# Editing a nanobody against a DUF4377 domain-containing protein

The target was a DUF4377 domain-containing protein from Bacteroidota: MQCSKNSAESNEKIMIVGPQLVDCEGVSPMKCMQVKAKESDNWEYFYGNIQGFNYESGYEYVIKVKVEEVKNPPADGSSQQYTLITQVSKTKK

The binder was a nanobody, numbered sequentially along its chain, and it started as: QVQLVESGGGLVQPGGSLRLSCVASGFSFSLYIMNWFRQAPGKEREFVAGVSVSGRSTYYADSVKGRFTVSRDDAKNTVYLQMNSLKPEDTGVYYCKRASRSRPSVLWGQGTQVTVSS

In silico complex, binder last:
Amino acid sequence: MQCSKNSAESNEKIMIVGPQLVDCEGVSPMKCMQVKAKESDNWEYFYGNIQGFNYESGYEYVIKVKVEEVKNPPADGSSQQYTLITQVSKTKK
Amino acid sequence: QVQLVESGGGLVQPGGSLRLSCVASGFSFSLYIMNWFRQAPGKEREFVAGVSVSGRSTYYADSVKGRFTVSRDDAKNTVYLQMNSLKPEDTGVYYCKRASRSRPSVLWGQGTQVTVSS
């Protein structure tokens, strides 16, 4: 397959997703997933959505996501959106 | 203690160069697009440059294209801004920013002063 130059350089990342939604403060009170990039990282609140990912509480996930720029954010510079590429594992916790 | 700490600012003559660093801590740096902004006295913050999570896509304001280069080193949790051919118009406080669509996930550094003056 003749891949474009983007396949090896793409904005693909592994994300670890925790087994519980937690209360968090967005624009208003909400529930957040917890995520991290590496096992050694601390959990952090994830306030957005991961397109195509059907989160189920009680499981720790390892997923591969595509991180894409959201074009033309006026005062905020570039921002980003996450899309599921592959669910690598789903482990009951 | 999620934070971004900029350094490398200073006083420089027109035509000179500076390299800014922004060290991130307390979060998964590799998951985030990183931006640089600047603010001159009495003006609003304006976008300067951004770098994708892979480090391969870079974005620049028209006023700095060809003079500034943004990069990242995920092993050091650091984003850089190489500023060449500096002009007095580049004077301001430079901030790094962790990008996000969600307001609570947006994070700003404290800023580092860049002054371009003869």
């Amino acid at each position: 397959m003749q891949c474009s130059k983007n396949s090896a350089e793409s904005n693909e990342k592994i994300m670890i997703v925790g087994p519980q939604l937690v209360d968090c403060e967005g624009v208003s009170p909400m529930k957040c997933m917890q995520v991290k990039a590496k096992e050694s990282d601390n959990w952090e609140y994830f306030y957005g959505n991961i397109q195509g990912f059907n989160y189920e509480s009680g499981y720790e996930y390892v997923i591969k996501v595509k991180v894409e720029e959201v074009k033309n954010p006026p005062a905020d510079g570039s921002s980003q959106q996450y899309t599921l590429i592959t669910q690598v594992s789903k482990t009951k916790k | 203690q999620v934070q971004l700490v900029e350094s490398g600012g200073g006083l420089v003559q027109p035509g000179g160069s500076l390299r800014l660093s922004c060290v991130a801590s307390g979060f998964s740096f590799s998951l985030y697009i990183m931006n640089w902004f600047r603010q001159a006295p009495g003006k609003e913050r304006e976008f300067v440059a951004g770098v994708s999570v892979s480090g391969r896509s870079t974005y620049y304001a028209d006023s700095v294209k060809g003079r500034f280069t943004v990069s990242r080193d995920d092993a050091k949790n650091t984003v850089y801004l190489q500023m060449n051919s500096l002009k007095p118009e580049d004077t301001g406080v430079y901030y790094c920013k962790r990008a996000s669509r969600s307001r609570p996930s947006v994070l700003w550094g404290q800023g580092t002063q860049v002054t371009v003056s003869s």

The site on the target combined strand residues (Lys13 to Met15, Val67 to Glu69, Ser79 to Tyr82) with loops around Ser10, Ala37, Glu44, Tyr47 and Asp76. In the starting design, CDR1 lay against the strands and the Ala37 to Glu44 loop, CDR2 reached Glu9, Ser10 and Asn11, and CDR3 ran between Tyr47 and the Asp76 to Gln80 stretch. Every structure and outcome below was computed by a prediction model, not measured, and real binding may differ. Each mutant was compared with the reference, meaning the best design so far.

Mutant 1 carried two edits, proline in place of Arg56 in CDR2 and threonine in place of Ser105 in CDR3. Predicted binding was reduced, so the starting design remained the reference. Arg56 had lain against target Glu9, and Ser105 against target Tyr47. The mutant's pose was too uncertain to show what replaced those contacts. Losing a positive charge beside an acidic residue may have contributed, but the edits were not tested apart.

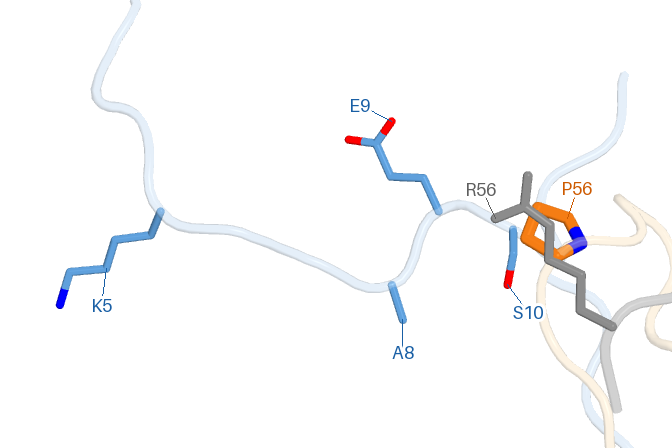
Proline in place of Arg56, near target Glu9 and Ser10, with the old side chain gray, the new one orange and the target blue. These views use one predicted model apiece and draw its polar contacts as dashes; the text goes by what most predictions agree on, which may be fewer bonds.

Mutant 2 put glutamine in place of Ile33 in CDR1 and leucine in place of Ser100 in CDR3. This too gave reduced predicted binding, and the reference was kept. Ile33 had packed against target Glu69 and Gln80, and its backbone had hydrogen-bonded to Gln80. Ser100 had only grazed target Ser79. No reliable pose came back. Swapping a greasy side chain for a polar one probably weakened the packing at position 33, though leucine could share the blame.

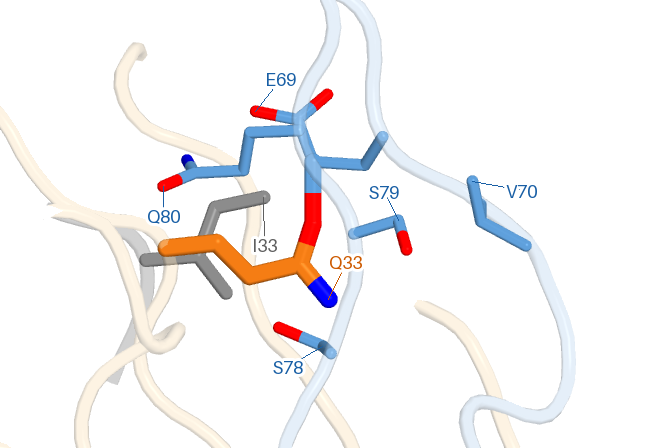
Glutamine in place of Ile33, near target Glu69, Ser79 and Gln80.

Mutant 3 had a single edit, asparagine in place of Ser54 in CDR2. Predicted binding was reduced, and the reference did not change. Ser54 had packed on target Ser10 and hydrogen-bonded to target Asn11 through both its side chain and its backbone. Asparagine is also polar and can form hydrogen bonds, so chemistry alone does not account for the drop, and the pose was too unsure to help.

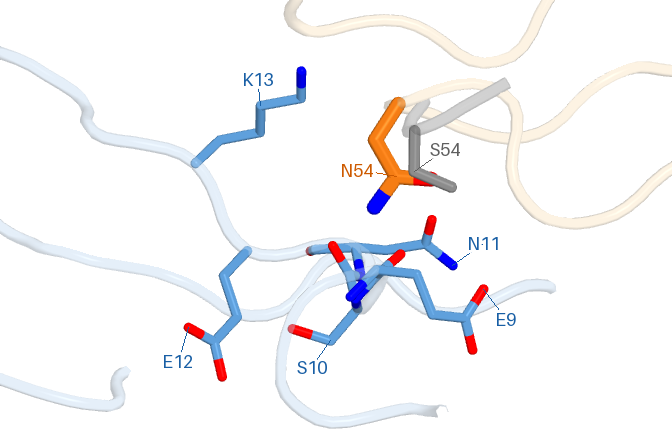
Asparagine in place of Ser54, laid onto the earlier design's pose, near target Ser10 and Asn11.

Mutant 4 combined asparagine in place of Ser57 in CDR2 with glycine in place of Ser105 in CDR3. Predicted binding was improved, and this mutant became the reference. Ser57 had made no steady contact, whereas Asn57 hydrogen-bonded to target Asn11. Gly105 kept only a light touch on target Tyr47. Elsewhere, Ser28 gained a hydrogen bond to target Glu44, while Leu31 lost a backbone one to target Gln80. The longer polar side chain at 57 may have helped, but the glycine cannot be ruled out as a cause.

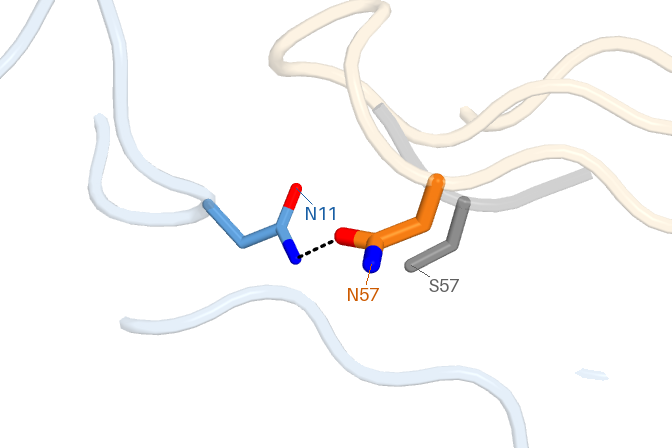
Asparagine in place of Ser57, near target Asn11.

Mutant 5 placed glutamine at Ser52 and asparagine at Ser54, both in CDR2. Predicted binding was greatly reduced, and the reference stood. Both serines had hydrogen-bonded to target Asn11, and Ser54 had also packed on target Ser10. With no trustworthy pose for the mutant, the contacts could not show why the pair did so badly.

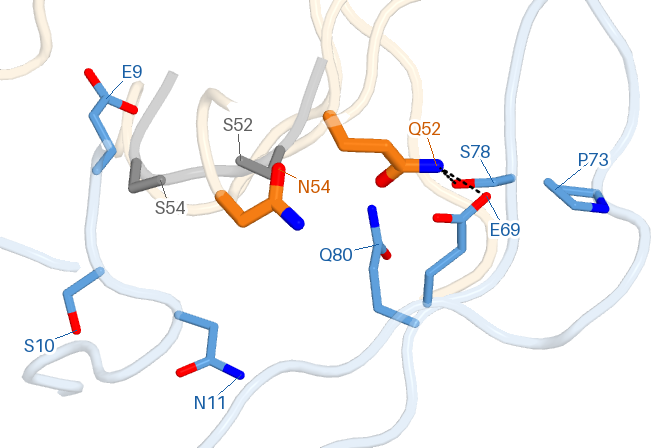
Glutamine in place of Ser52 and asparagine in place of Ser54, near target Ser10 and Asn11.

Mutant 6 brought three edits: asparagine in place of Ser54, serine in place of Arg101 and proline in place of Arg103, the last two in CDR3. Predicted binding was improved, and all three were carried forward. Asn54 hydrogen-bonded to target Ser10 and Asn11 and packed on both. Arg101 gave up a hydrogen bond to target Gln81, and Arg103 a salt bridge with target Asp76. In exchange, the backbone of Ser101 bonded to target Ser78, and that of Ser100 to target Ser79 and Gln80. These backbone bonds may have outweighed the lost arginine contacts, but no single edit can claim the gain.

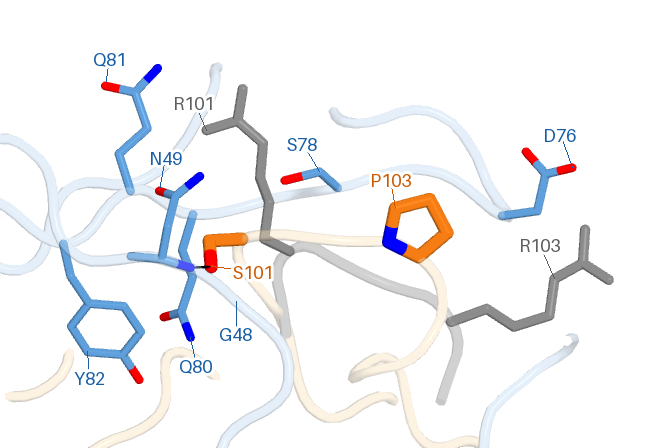
Serine in place of Arg101 and proline in place of Arg103, near target Asp76, Ser78 and Gln81.

Mutant 7 introduced tyrosine in place of Val53 in CDR2, tyrosine in place of Ser101 and asparagine in place of Pro103. Predicted binding was greatly reduced, leaving the reference in place. Val53 had packed on target Asn11, Lys13 and Val67, the Ser101 backbone had bonded to target Ser78, and Pro103 had sat lightly by target Asp76. The new pose could not be trusted. Tyrosine may have been too large for the space valine filled, but three edits at once leave that open.

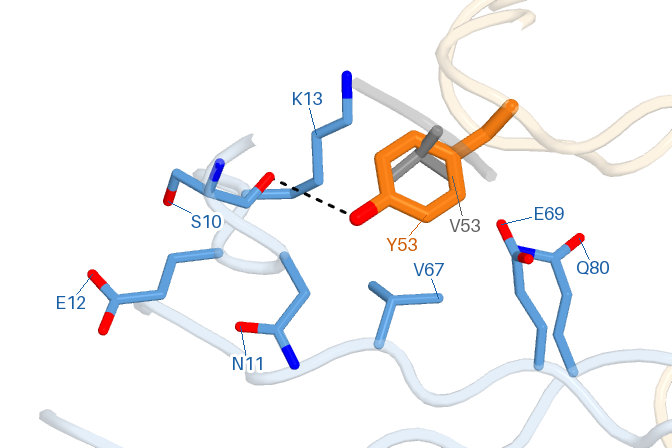
Tyrosine in place of Val53, near target Asn11, Lys13 and Val67.

Mutant 8 changed one residue, with aspartate in place of Val106 in CDR3. Predicted binding was reduced, and the edit was dropped. Val106 had brushed target Gly77, and Asp106 made no steady contact. Leu31 gained packing on target Lys36, which did not rescue the design. A charged side chain was probably a poor substitute for a small greasy one here.

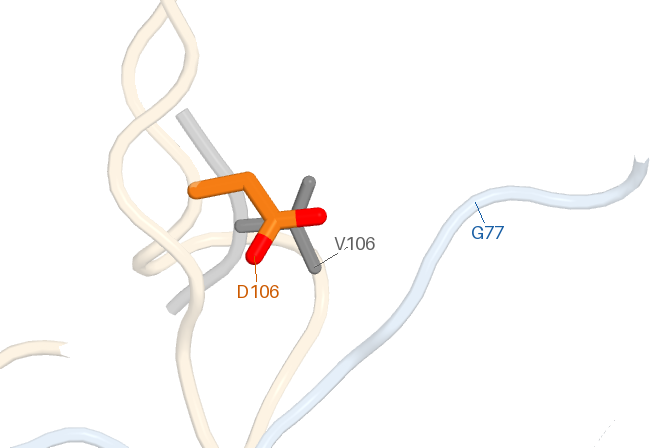
Aspartate in place of Val106, near target Gly77.

Mutant 9 also tested one edit, lysine in place of Phe27 in CDR1. Predicted binding was greatly reduced, so the reference was unchanged. Phe27 had barely met target Glu44, while the backbone of Lys27 hydrogen-bonded to it. Asn54 lost its backbone bond to target Asn11. That modest exchange does not explain so large a drop.

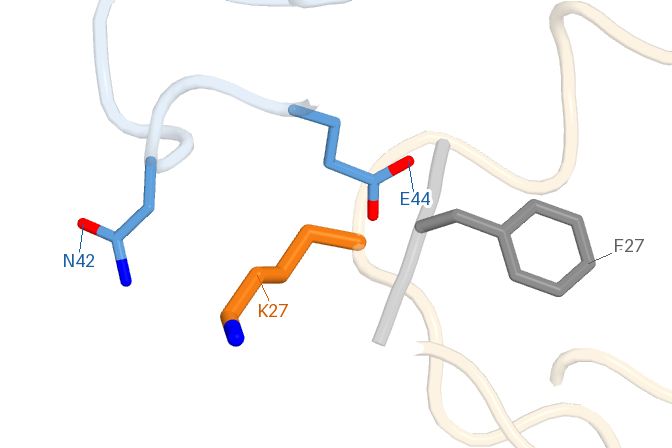
Lysine in place of Phe27, near target Asn42 and Glu44.

Mutant 10 set leucine in place of Ser102 in CDR3. Predicted binding was improved, and the mutant became the reference. Ser102 had only skimmed target Tyr47, Gly48 and Ser78, whereas Leu102 packed firmly on Tyr47 and Gly48. Asn54 exchanged its bonds to target Asn11 for one to target Lys13. As the only edit, leucine earned the credit, probably because its larger greasy side chain covered the tyrosine better.

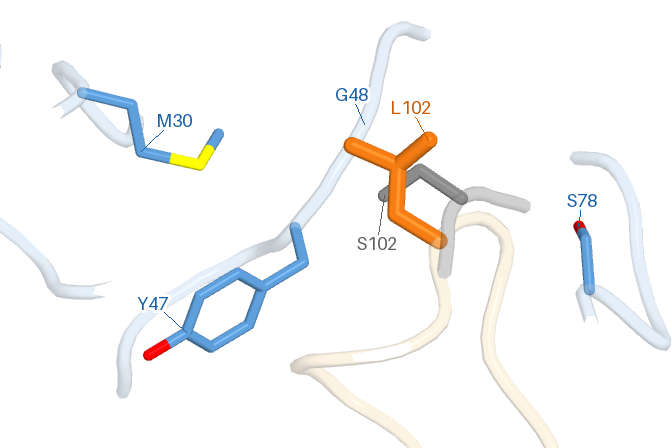
Leucine in place of Ser102, near target Tyr47 and Gly48.

Mutant 11 paired glutamine in place of Ser30 in CDR1 with leucine in place of Gly105 in CDR3. Predicted binding was reduced, and neither edit was kept. Both new side chains added packing, Gln30 on target Ala37 and Leu105 on target Gly26 and Tyr47. Meanwhile Ser28 lost its packing on Ala37 and its bond to target Asp41, and Tyr32 lost its packing on target Glu44. The bulkier residues may have disturbed these neighbors.

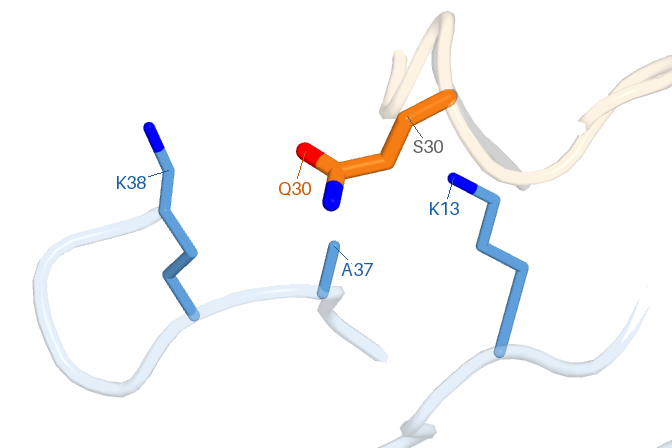
Glutamine in place of Ser30, near target Lys13 and Ala37.

Mutant 12 had glycine in place of Tyr32 in CDR1 and glutamine in place of Ser100 in CDR3. Predicted binding was greatly reduced, and the reference held. Tyr32 had both hydrogen-bonded to and packed on target Glu44, and the Ser100 backbone had paired with that of target Gln80. No dependable pose emerged. Glycine has no side chain with which to replace the tyrosine's contacts, a likely but unisolated cause.

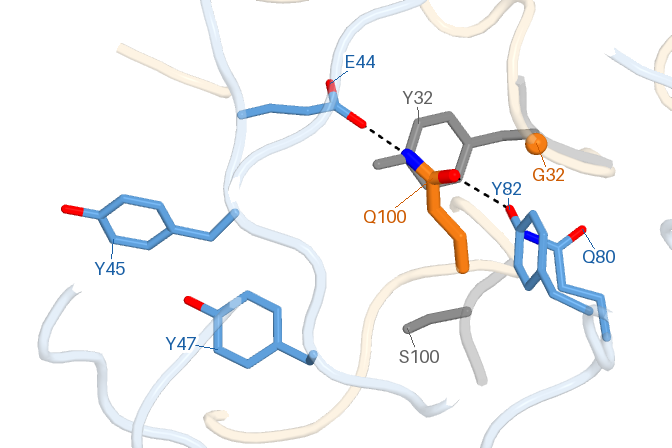
Glycine in place of Tyr32 and glutamine in place of Ser100, near target Glu44 and Gln80.

Mutant 13 joined glutamine in place of Ser52 with asparagine in place of Ala99 in CDR3. Predicted binding was improved, and both edits entered the reference. Ser52 had barely met target Asn11, while the Gln52 side chain hydrogen-bonded to the backbone of target Val67. Asn99 packed on target Ser79 and Gln80, though the backbone bond Ala99 had made to Gln80 disappeared, as did Asn54's bond to target Lys13. The longer glutamine may have helped by reaching a new partner, but the two edits were not separated.

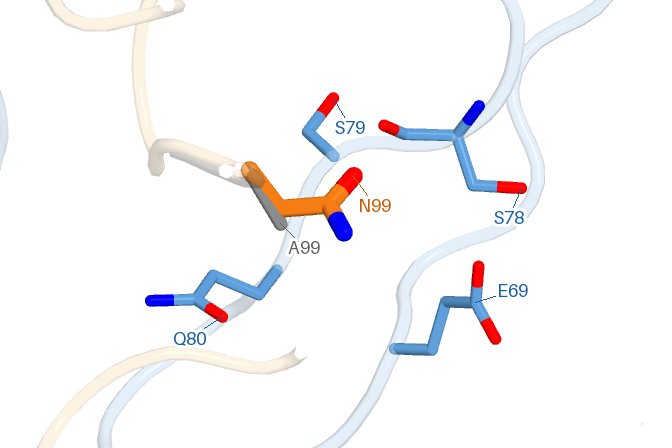
Asparagine in place of Ala99, near target Ser79 and Gln80.

Mutant 14 held arginine in place of Asn35 in CDR1 and phenylalanine in place of Pro104 in CDR3. Predicted binding was greatly reduced, and the reference stayed put. Arg35 formed a salt bridge with target Glu69, Phe104 extended its packing from target Gly26 and Tyr47 to Val27, and Asp74 gained a salt bridge with target Lys13. The only listed loss was Ser101's bond to the backbone of target Gln80. The contacts therefore do not explain the result.

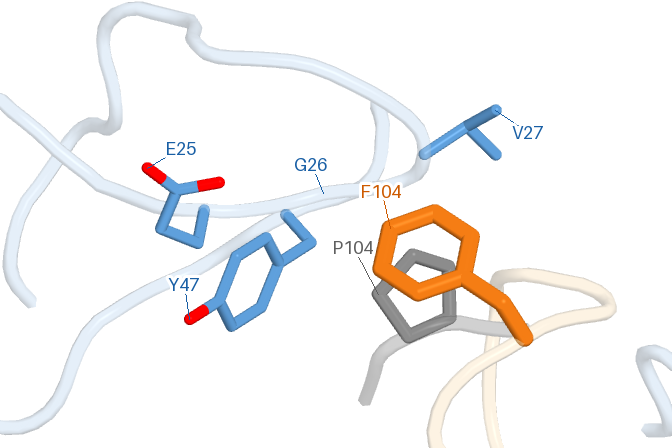
Phenylalanine in place of Pro104, near target Gly26, Val27 and Tyr47.

Mutant 15 placed aspartate at Lys97 and lysine at Asn99, both in CDR3. Predicted binding was greatly reduced, and both edits were discarded. The Lys97 side chain had bonded to the backbone of target Ser78, and Asp97 made no steady contact. Lys99 did bond to target Ala75 and Gln80, but Ser28, Tyr32 and Ser101 each lost a contact. Aspartate, shorter and oppositely charged, probably could not stand in for Lys97, though Lys99 may also have done harm.

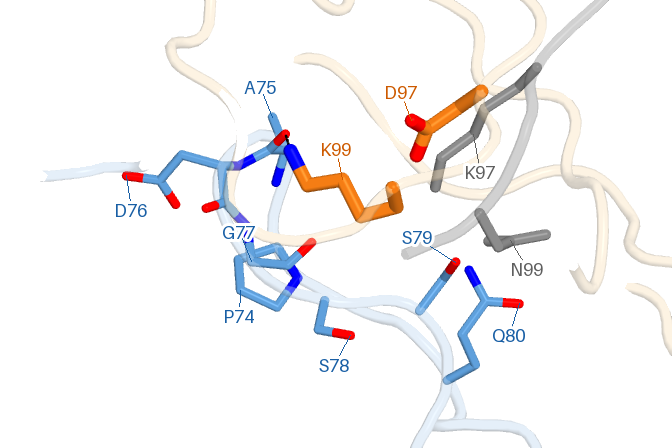
Aspartate in place of Lys97 and lysine in place of Asn99, near target Ala75, Asp76, Ser78 and Gln80.

Mutant 16 altered CDR1 three times, with tyrosine in place of Ser30, tryptophan in place of Tyr32 and valine in place of Asn35. Predicted binding was greatly reduced, and the reference survived. Tyr32 had been bonded to and packed on target Glu44, while Ser30 and Asn35 had made only slight contacts. The pose was again unreliable. Added bulk at 30 and 32 may have crowded the loop, but the edits cannot be told apart.

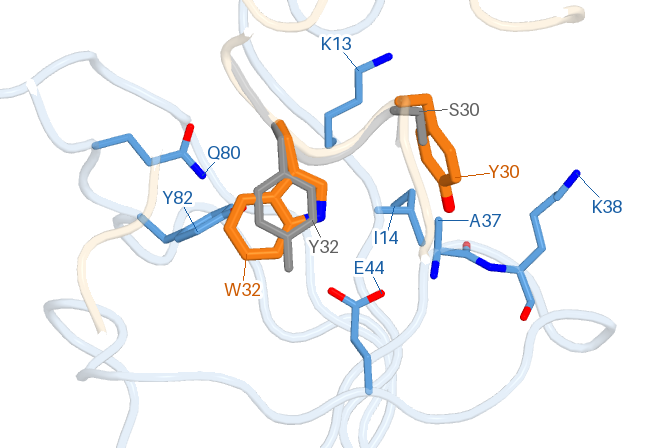
Tyrosine in place of Ser30 and tryptophan in place of Tyr32, laid onto the earlier design's pose, near target Lys13, Ala37 and Glu44.

The best design overall was mutant 13, whose predicted binding was far better than the starting design's: QVQLVESGGGLVQPGGSLRLSCVASGFSFSLYIMNWFRQAPGKEREFVAGVQVNGRNTYYADSVKGRFTVSRDDAKNTVYLQMNSLKPEDTGVYYCKRNSSLPPGVLWGQGTQVTVSS

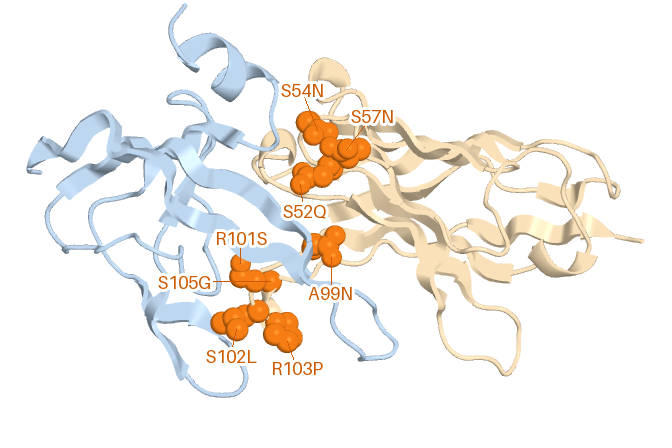
The whole final complex, with the target pale blue, the binder pale orange and the side chains that differ from the start shown as orange spheres.

For this target, the predictions favored a greasy side chain at 102 to cover target Tyr47 and Gly48, the clearest gain because leucine was tested alone. They also favored keeping Phe27 and Val106, since a charged residue at either cost predicted binding by itself. In CDR1, Ile33 packed on the strands and Tyr32 met Glu44, and every replacement tried there did worse, always alongside other edits. In CDR2, Val53 filled a greasy role, Arg56 sat near acidic Glu9, and polar side chains at 52, 54 and 57 suited Ser10, Asn11 and the Val67 backbone. Context mattered, however: asparagine at 54 lost alone but was later part of an improvement, and glutamine at 52 also had mixed results. In CDR3, Lys97 and a modest polar residue at 99 looked worth keeping, and glycine at 105 fared better than threonine or leucine, all with the doubt that comes from combined edits. The main things to avoid were charge at 27 or 106 and, more tentatively, extra bulk at 30 or 53. New contacts alone were a poor guide, since several mutants gained them and still fell behind.